Mutating a nanobody against an LpdD-like protein

The target was the LpdD-like chaperone-like domain-containing protein from Paenibacillaceae.

Target sequence, possibly a single domain of the protein: MGTFDDLELKAIRLGLDHLIVITGGAAHVGAASTSFPAANGAIETYTAAVPGHKEHLLTDGLADQISRQLGVTAVVVMGIHYDGLKPEEIEEISRRTERMVDSYIAEIKSANG

Starting nanobody (the binder), numbered sequentially rather than by an antibody scheme: EVQLVESGGGVVQPGGSLRLSCAASGFTSRFGALSWVRQAPGKGPEWVSSINIYLGTTLYADSVKGRFTISRDNSKNTLYLQMNSLRPEDTALYYCAKEDPFTDELDYSSQGTLVTVSS

Every structure and effect on binding described here was predicted by computer, not measured.

Trial 1 made Y54K in the binder's second hypervariable loop, CDR2, where Tyr54 lay against Gly61 and Asp64 of a target helix and hydrogen-bonded to the aspartate. The variant ranked about level with the starting design, which remained the incumbent, the best design so far. The lysine formed a salt bridge with target Glu98, which may have offset the loss of the tyrosine's contacts.

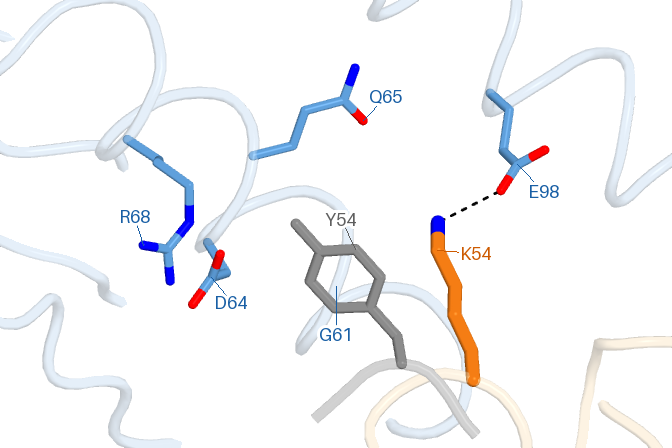
Y54K near target Gly61, Asp64 and Glu98, with the old side chain in gray, the new one in orange and target residues in blue. Throughout, dashed lines are the polar contacts of just the one model drawn; a bond that most other predictions lack is treated as absent in the text.

Trial 2 combined G32L/P101F. In CDR1, Gly32 grazed target Leu57, while Pro101 in CDR3 rested on target Leu57, Leu58 and Ile90. The pair scored far below the incumbent. The binder could not be placed reliably, so its new contacts were unknown. Both mutations added bulk near the same leucine, making crowding a plausible cause.

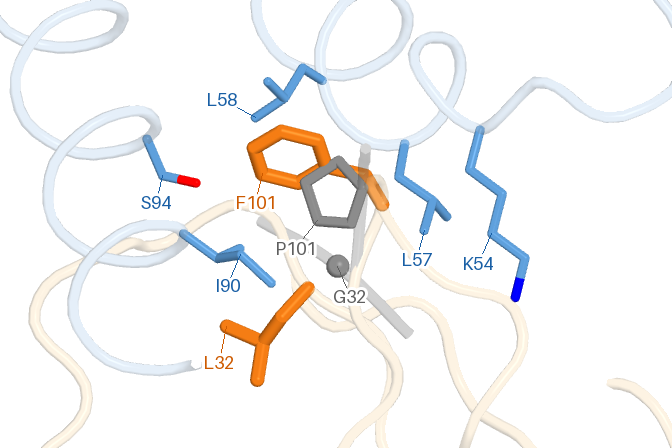
G32L/P101F with target Leu57, Leu58 and Ile90.

Trial 3 tested R30Q/Y54N. Arg30 in CDR1 formed salt bridges with target Glu98 and Asp102 and a hydrogen bond with Gln65, and binder Tyr54 touched target Gly61 and Asp64. This variant ranked worse and gave no dependable model of the complex. A neutral glutamine cannot keep the salt bridges, although losing the tyrosine ring may also have mattered.

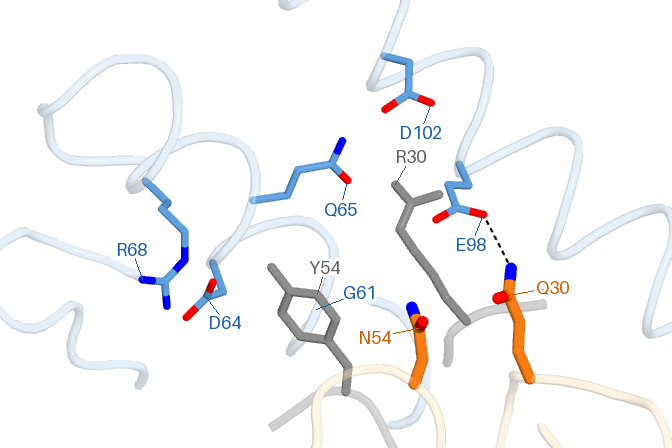
R30Q/Y54N with target Gly61, Asp64, Gln65, Glu98 and Asp102.

Trial 4 altered charges in CDR3 through E99K/T103E. Glu99 had only marginal contact with target Lys54 and Leu57, whereas Thr103 made a backbone hydrogen bond with that lysine and leaned on target Ile90. The result was far inferior by the score, and its binding geometry was uncertain. A new positive charge near target Lys54 or a carboxylate against nonpolar Ile90 could each have been costly.

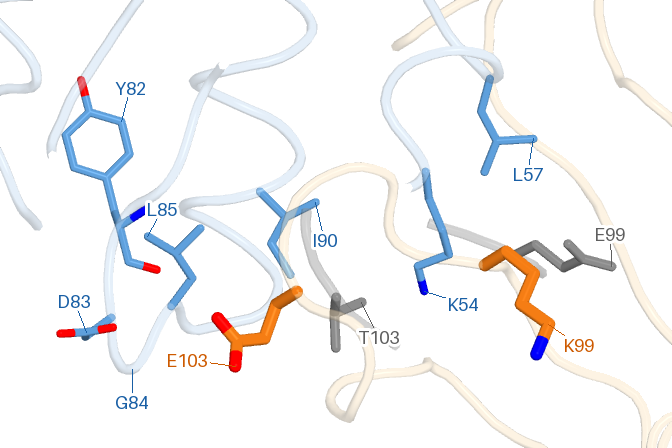
E99K/T103E with target Lys54, Leu57, Asp83 and Ile90.

Trial 5 made the single mutation R30F, replacing the arginine that reached target Gln65, Glu98 and Asp102. It was expected to hurt binding, and no trustworthy arrangement of the two proteins emerged. Phenylalanine is large but offers neither a charge nor a side-chain hydrogen-bond donor, which probably left this acidic patch without a partner.

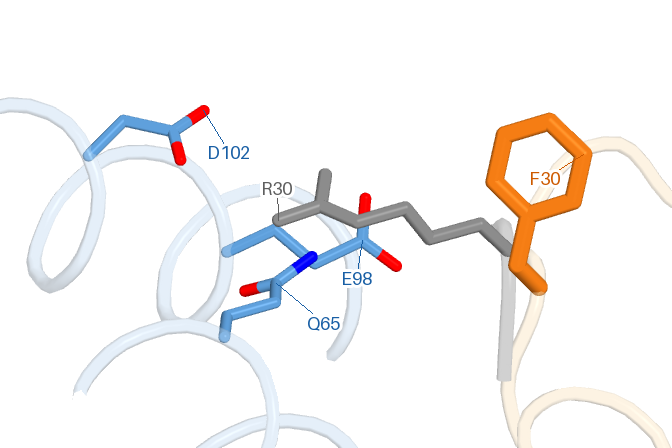
R30F with target Gln65, Glu98 and Asp102.

Trial 6, R30L, exchanged the same salt-bridging arginine for an aliphatic residue. The variant scored below the incumbent, with its position on the target unresolved. Together with the phenylalanine result, this suggested that nonpolar bulk could not stand in for the charge and hydrogen bonds of binder Arg30.

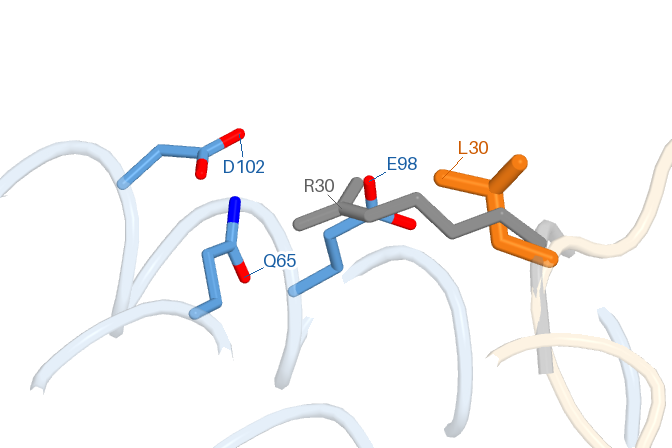
R30L with target Gln65, Glu98 and Asp102.

Trial 7 introduced F31V/T103V. Phe31 in CDR1 sat among target Leu58, Gly61, Leu62 and Glu98, and binder Thr103 contacted target Lys54 and Ile90. The combination ranked worse, and the model was too uncertain to read contacts from. Short, branched valine may have failed to fill the ring's space, but the two mutations were not tested separately.

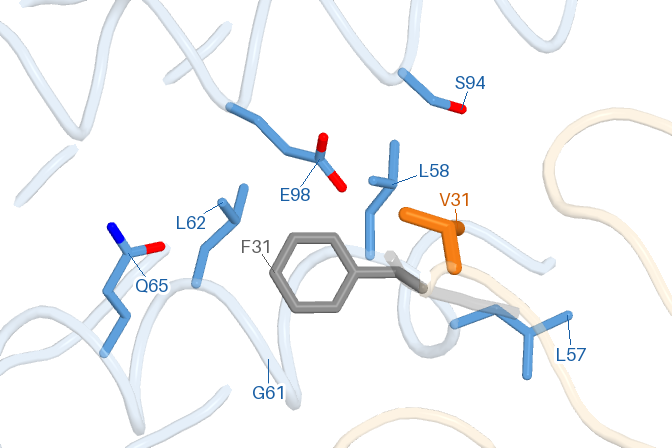
F31V with target Leu58, Gly61, Leu62 and Glu98.

Trial 8, F31L/T103I, again replaced the phenylalanine beside target Leu58 and Leu62 and the threonine beside target Ile90. It scored about the same as the incumbent and was not kept. Binder Leu31 retained the ring's packing partners and added a backbone hydrogen bond with target Glu98. Binder Ile103 still touched target Ile90 but lacked the bond to Lys54. Leucine reaches farther than valine, which may explain why this pair was tolerated.

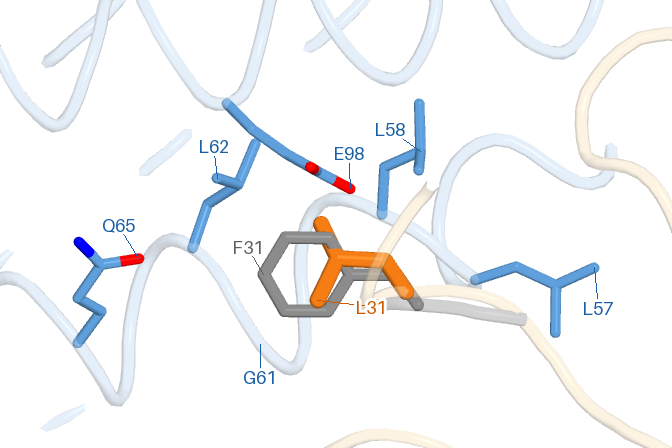
F31L with target Leu58, Gly61, Leu62 and Glu98.

Trial 9 made P101R at the proline that rested on target Leu57, Leu58 and Ile90. The mutation was expected to hurt binding severely, and it left no credible bound structure. Burying a long, charged side chain among nonpolar residues is generally costly, and the loop may also have depended on proline's rigidity.

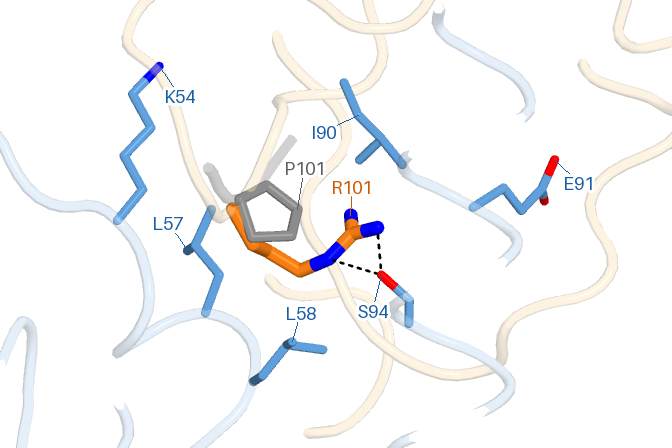
P101R with target Lys54, Leu57, Leu58 and Ile90.

Trial 10 paired T28S/F31M in CDR1. Thr28 hydrogen-bonded to target Glu91 and Arg95, while binder Phe31 occupied the site around target Leu58 and Leu62. The ranking was essentially unchanged, so the incumbent stayed. Serine still bonded to both of threonine's partners, now using a backbone bond for Glu91, and methionine touched the same residues as the ring. Position 31 apparently needed nonpolar reach more than aromaticity.

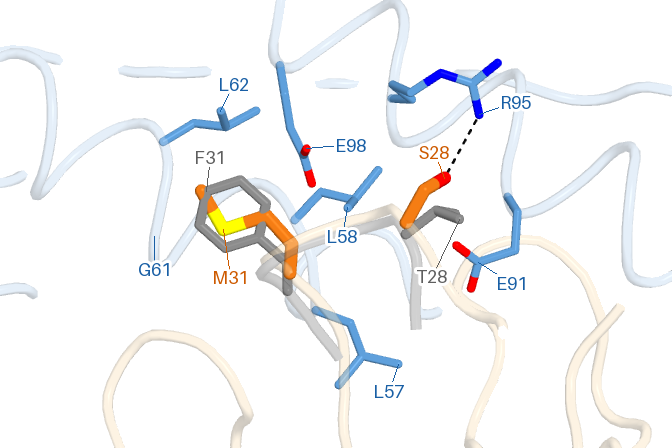
T28S/F31M with target Leu58, Leu62, Glu91, Arg95 and Glu98.

Trial 11, P101E, put an acid where proline met target Leu57, Leu58 and Ile90. It was inferior by the score, and its contacts could not be assigned with confidence. Since both signs of charge had now fared poorly, the likely requirement was a nonpolar side chain, proline's constrained backbone, or both.

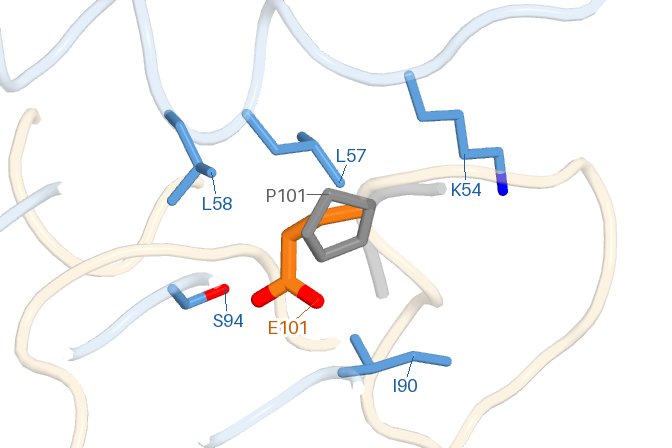
P101E with target Lys54, Leu57, Leu58 and Ile90.

Trial 12 made D107Y near the end of CDR3, where Asp107 had no consistent contact with the target. The modelled interface improved, and this variant became the incumbent. Tyr107 lay against Pro87, Ile90 and Glu91 of a target helix and hydrogen-bonded to the glutamate. Elsewhere, binder Gly32 and Ala33 engaged target Leu57, and binder Glu99 gained a salt bridge with target Lys54. Binder Thr28 and Asp100 each lost a hydrogen bond, but the aspartate no longer sat close to the like charge of target Glu91. Tyrosine probably suited the site because it could cover nonpolar surface while also satisfying a polar neighbor.

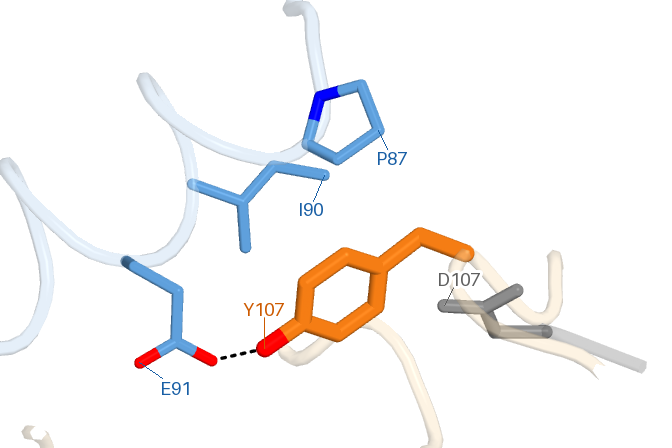
D107Y with target Pro87, Ile90 and Glu91.

Trial 13 added S29K to the new incumbent. Ser29 in CDR1 made a backbone hydrogen bond with target Glu91 and also bonded to Glu98. The variant ranked about equal and was set aside. Despite the nearby acids, lysine found no lasting partner, and small contacts came and went elsewhere. The serine's bonds therefore seemed dispensable.

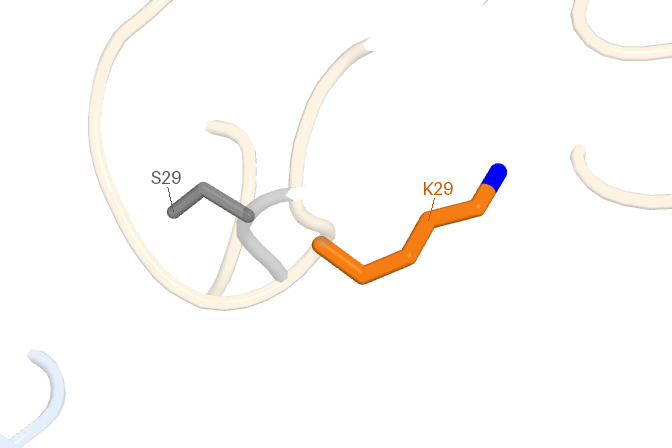
S29K, with the old binder laid onto the new pose and no target residue near enough to be drawn.

Trial 14 tested D100N/T103G in CDR3, where Asp100 lay on target Ile90 and binder Thr103 now only brushed target Lys54. The pair scored above the incumbent and replaced it. Both new residues kept their predecessors' contacts, and binder Asp104 lost one with target Gly52, so the contacts did not explain the gain. Removing a negative charge near an acidic target helix may have helped, as may glycine's freer backbone.

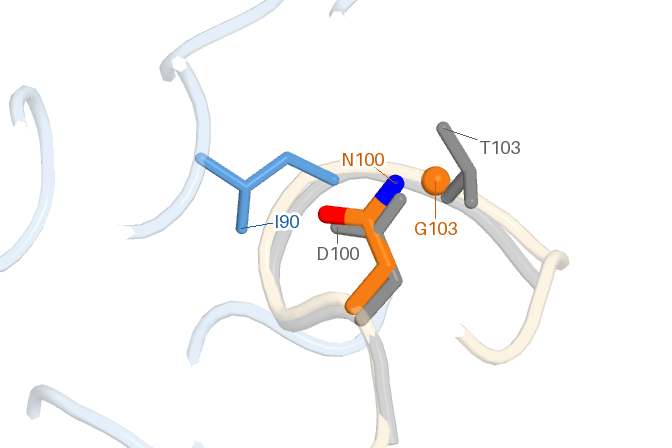
D100N/T103G with target Ile90.

Trial 15 introduced Y54R/Y107D. Binder Tyr54 contacted target Gly61 and Asp64, and binder Tyr107 covered target Pro87, Ile90 and Glu91. The modelled interface deteriorated sharply. The arginine paired with target Glu98 and the aspartate with target Lys54, but the packing of both rings disappeared, along with hydrogen bonds from binder Ser29 and Arg30. Given the neutral result of Y54K and the benefit of D107Y alone, losing Tyr107 was probably a major cost, one the new salt bridges did not repay.

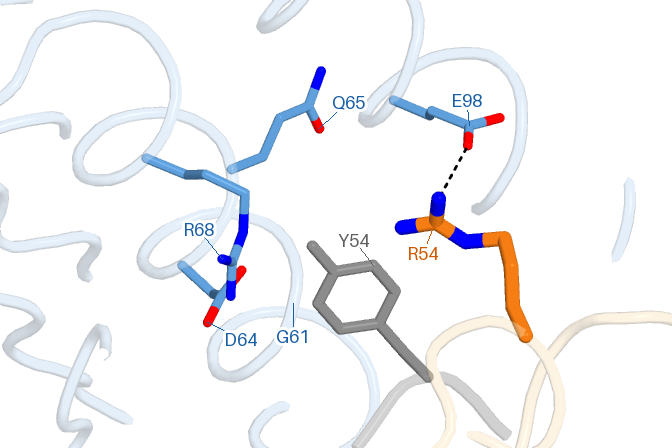
Y54R with target Gly61, Asp64 and Glu98.

Trial 16 combined A33Q/G103I. Ala33 in CDR1 touched target Leu57, and binder Gly103 made only glancing contact with target Lys54. This variant was superior by the score and became the incumbent. The glutamine stayed against Leu57, while the isoleucine merely skimmed target Gly52 and Lys54. Binder Thr28 and Ser29 gained backbone hydrogen bonds with target Glu91, binder Phe102 traded target Leu85 for Glu55, and binder Asn100 left target Ile90. A subtle reseating of the loops may have been responsible, though neither mutation could be credited alone.

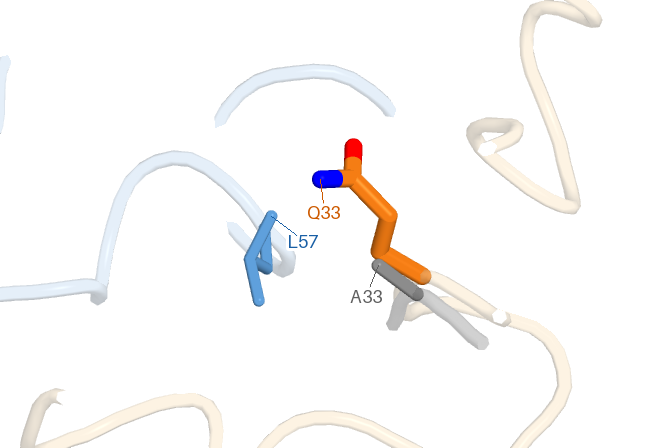
A33Q with target Leu57.

Trial 17 made F31H/G32R. Binder Phe31 nestled against target Leu58, Gly61, Leu62 and Glu98, and binder Gly32 shared a main-chain hydrogen bond with target Leu57. The variant ranked far worse. Histidine kept a backbone bond with target Glu98 but packed only against Leu58, and the new arginine made no persistent contact. Binder Arg30 also lost its salt bridge to target Glu98. A more polar ring and a bulky replacement for glycine could both have disturbed the close fit of CDR1.

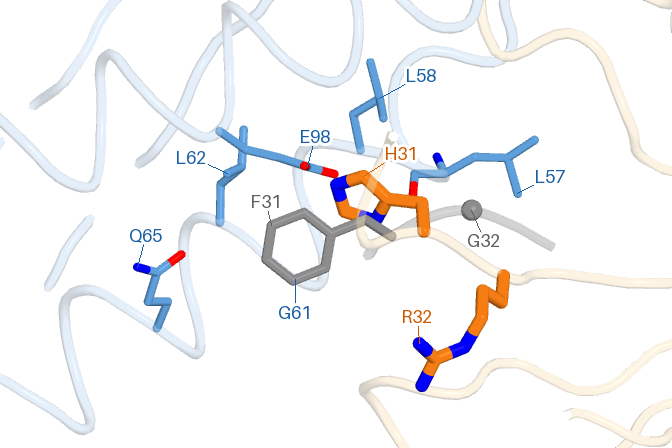
F31H/G32R with target Leu57, Leu58, Gly61, Leu62 and Glu98.

The best design overall came from trial 16. It carried A33Q/D100N/T103I/D107Y relative to the starting nanobody, ranked far better than it, and had a confidently predicted interface.

Final sequence: EVQLVESGGGVVQPGGSLRLSCAASGFTSRFGQLSWVRQAPGKGPEWVSSINIYLGTTLYADSVKGRFTISRDNSKNTLYLQMNSLRPEDTALYYCAKENPFIDELYYSSQGTLVTVSS

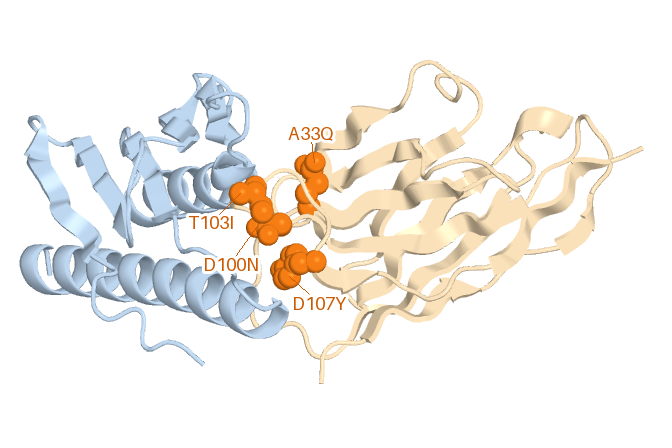
The whole final complex, with the target in pale blue, the binder in pale orange and side chains that differ from the start as orange spheres.

Against this target, the predictions favored a nonpolar center bordered by well-matched polar groups. Binder position 31 called for a hydrophobic side chain long enough to reach target Leu58 and Leu62, with phenylalanine, leucine and methionine all accepted. Proline was preferred at binder position 101, against target Leu58 and Ile90. Beside it, binder Phe102 reached target Ile80 and Ile93, though it was never varied. At the edges, the clearest preferences were arginine at binder position 30, facing target Glu98 and Asp102, and tyrosine over aspartate at 107, covering target Pro87, Ile90 and Glu91.

Binder Gln33, Asn100 and Ile103 were favored only as parts of paired changes, and positions 28, 29 and 54 each tolerated a substitution. The predictions argued against removing the charge at binder position 30 or adding one at 101. On the weaker evidence of paired mutations, they also disfavored a short or polar residue at 31, bulk at 32 or 101, and lysine at 99 together with glutamate at 103. New salt bridges alone did not earn a better ranking, and the favored designs kept the central packing intact while extending it at the rim.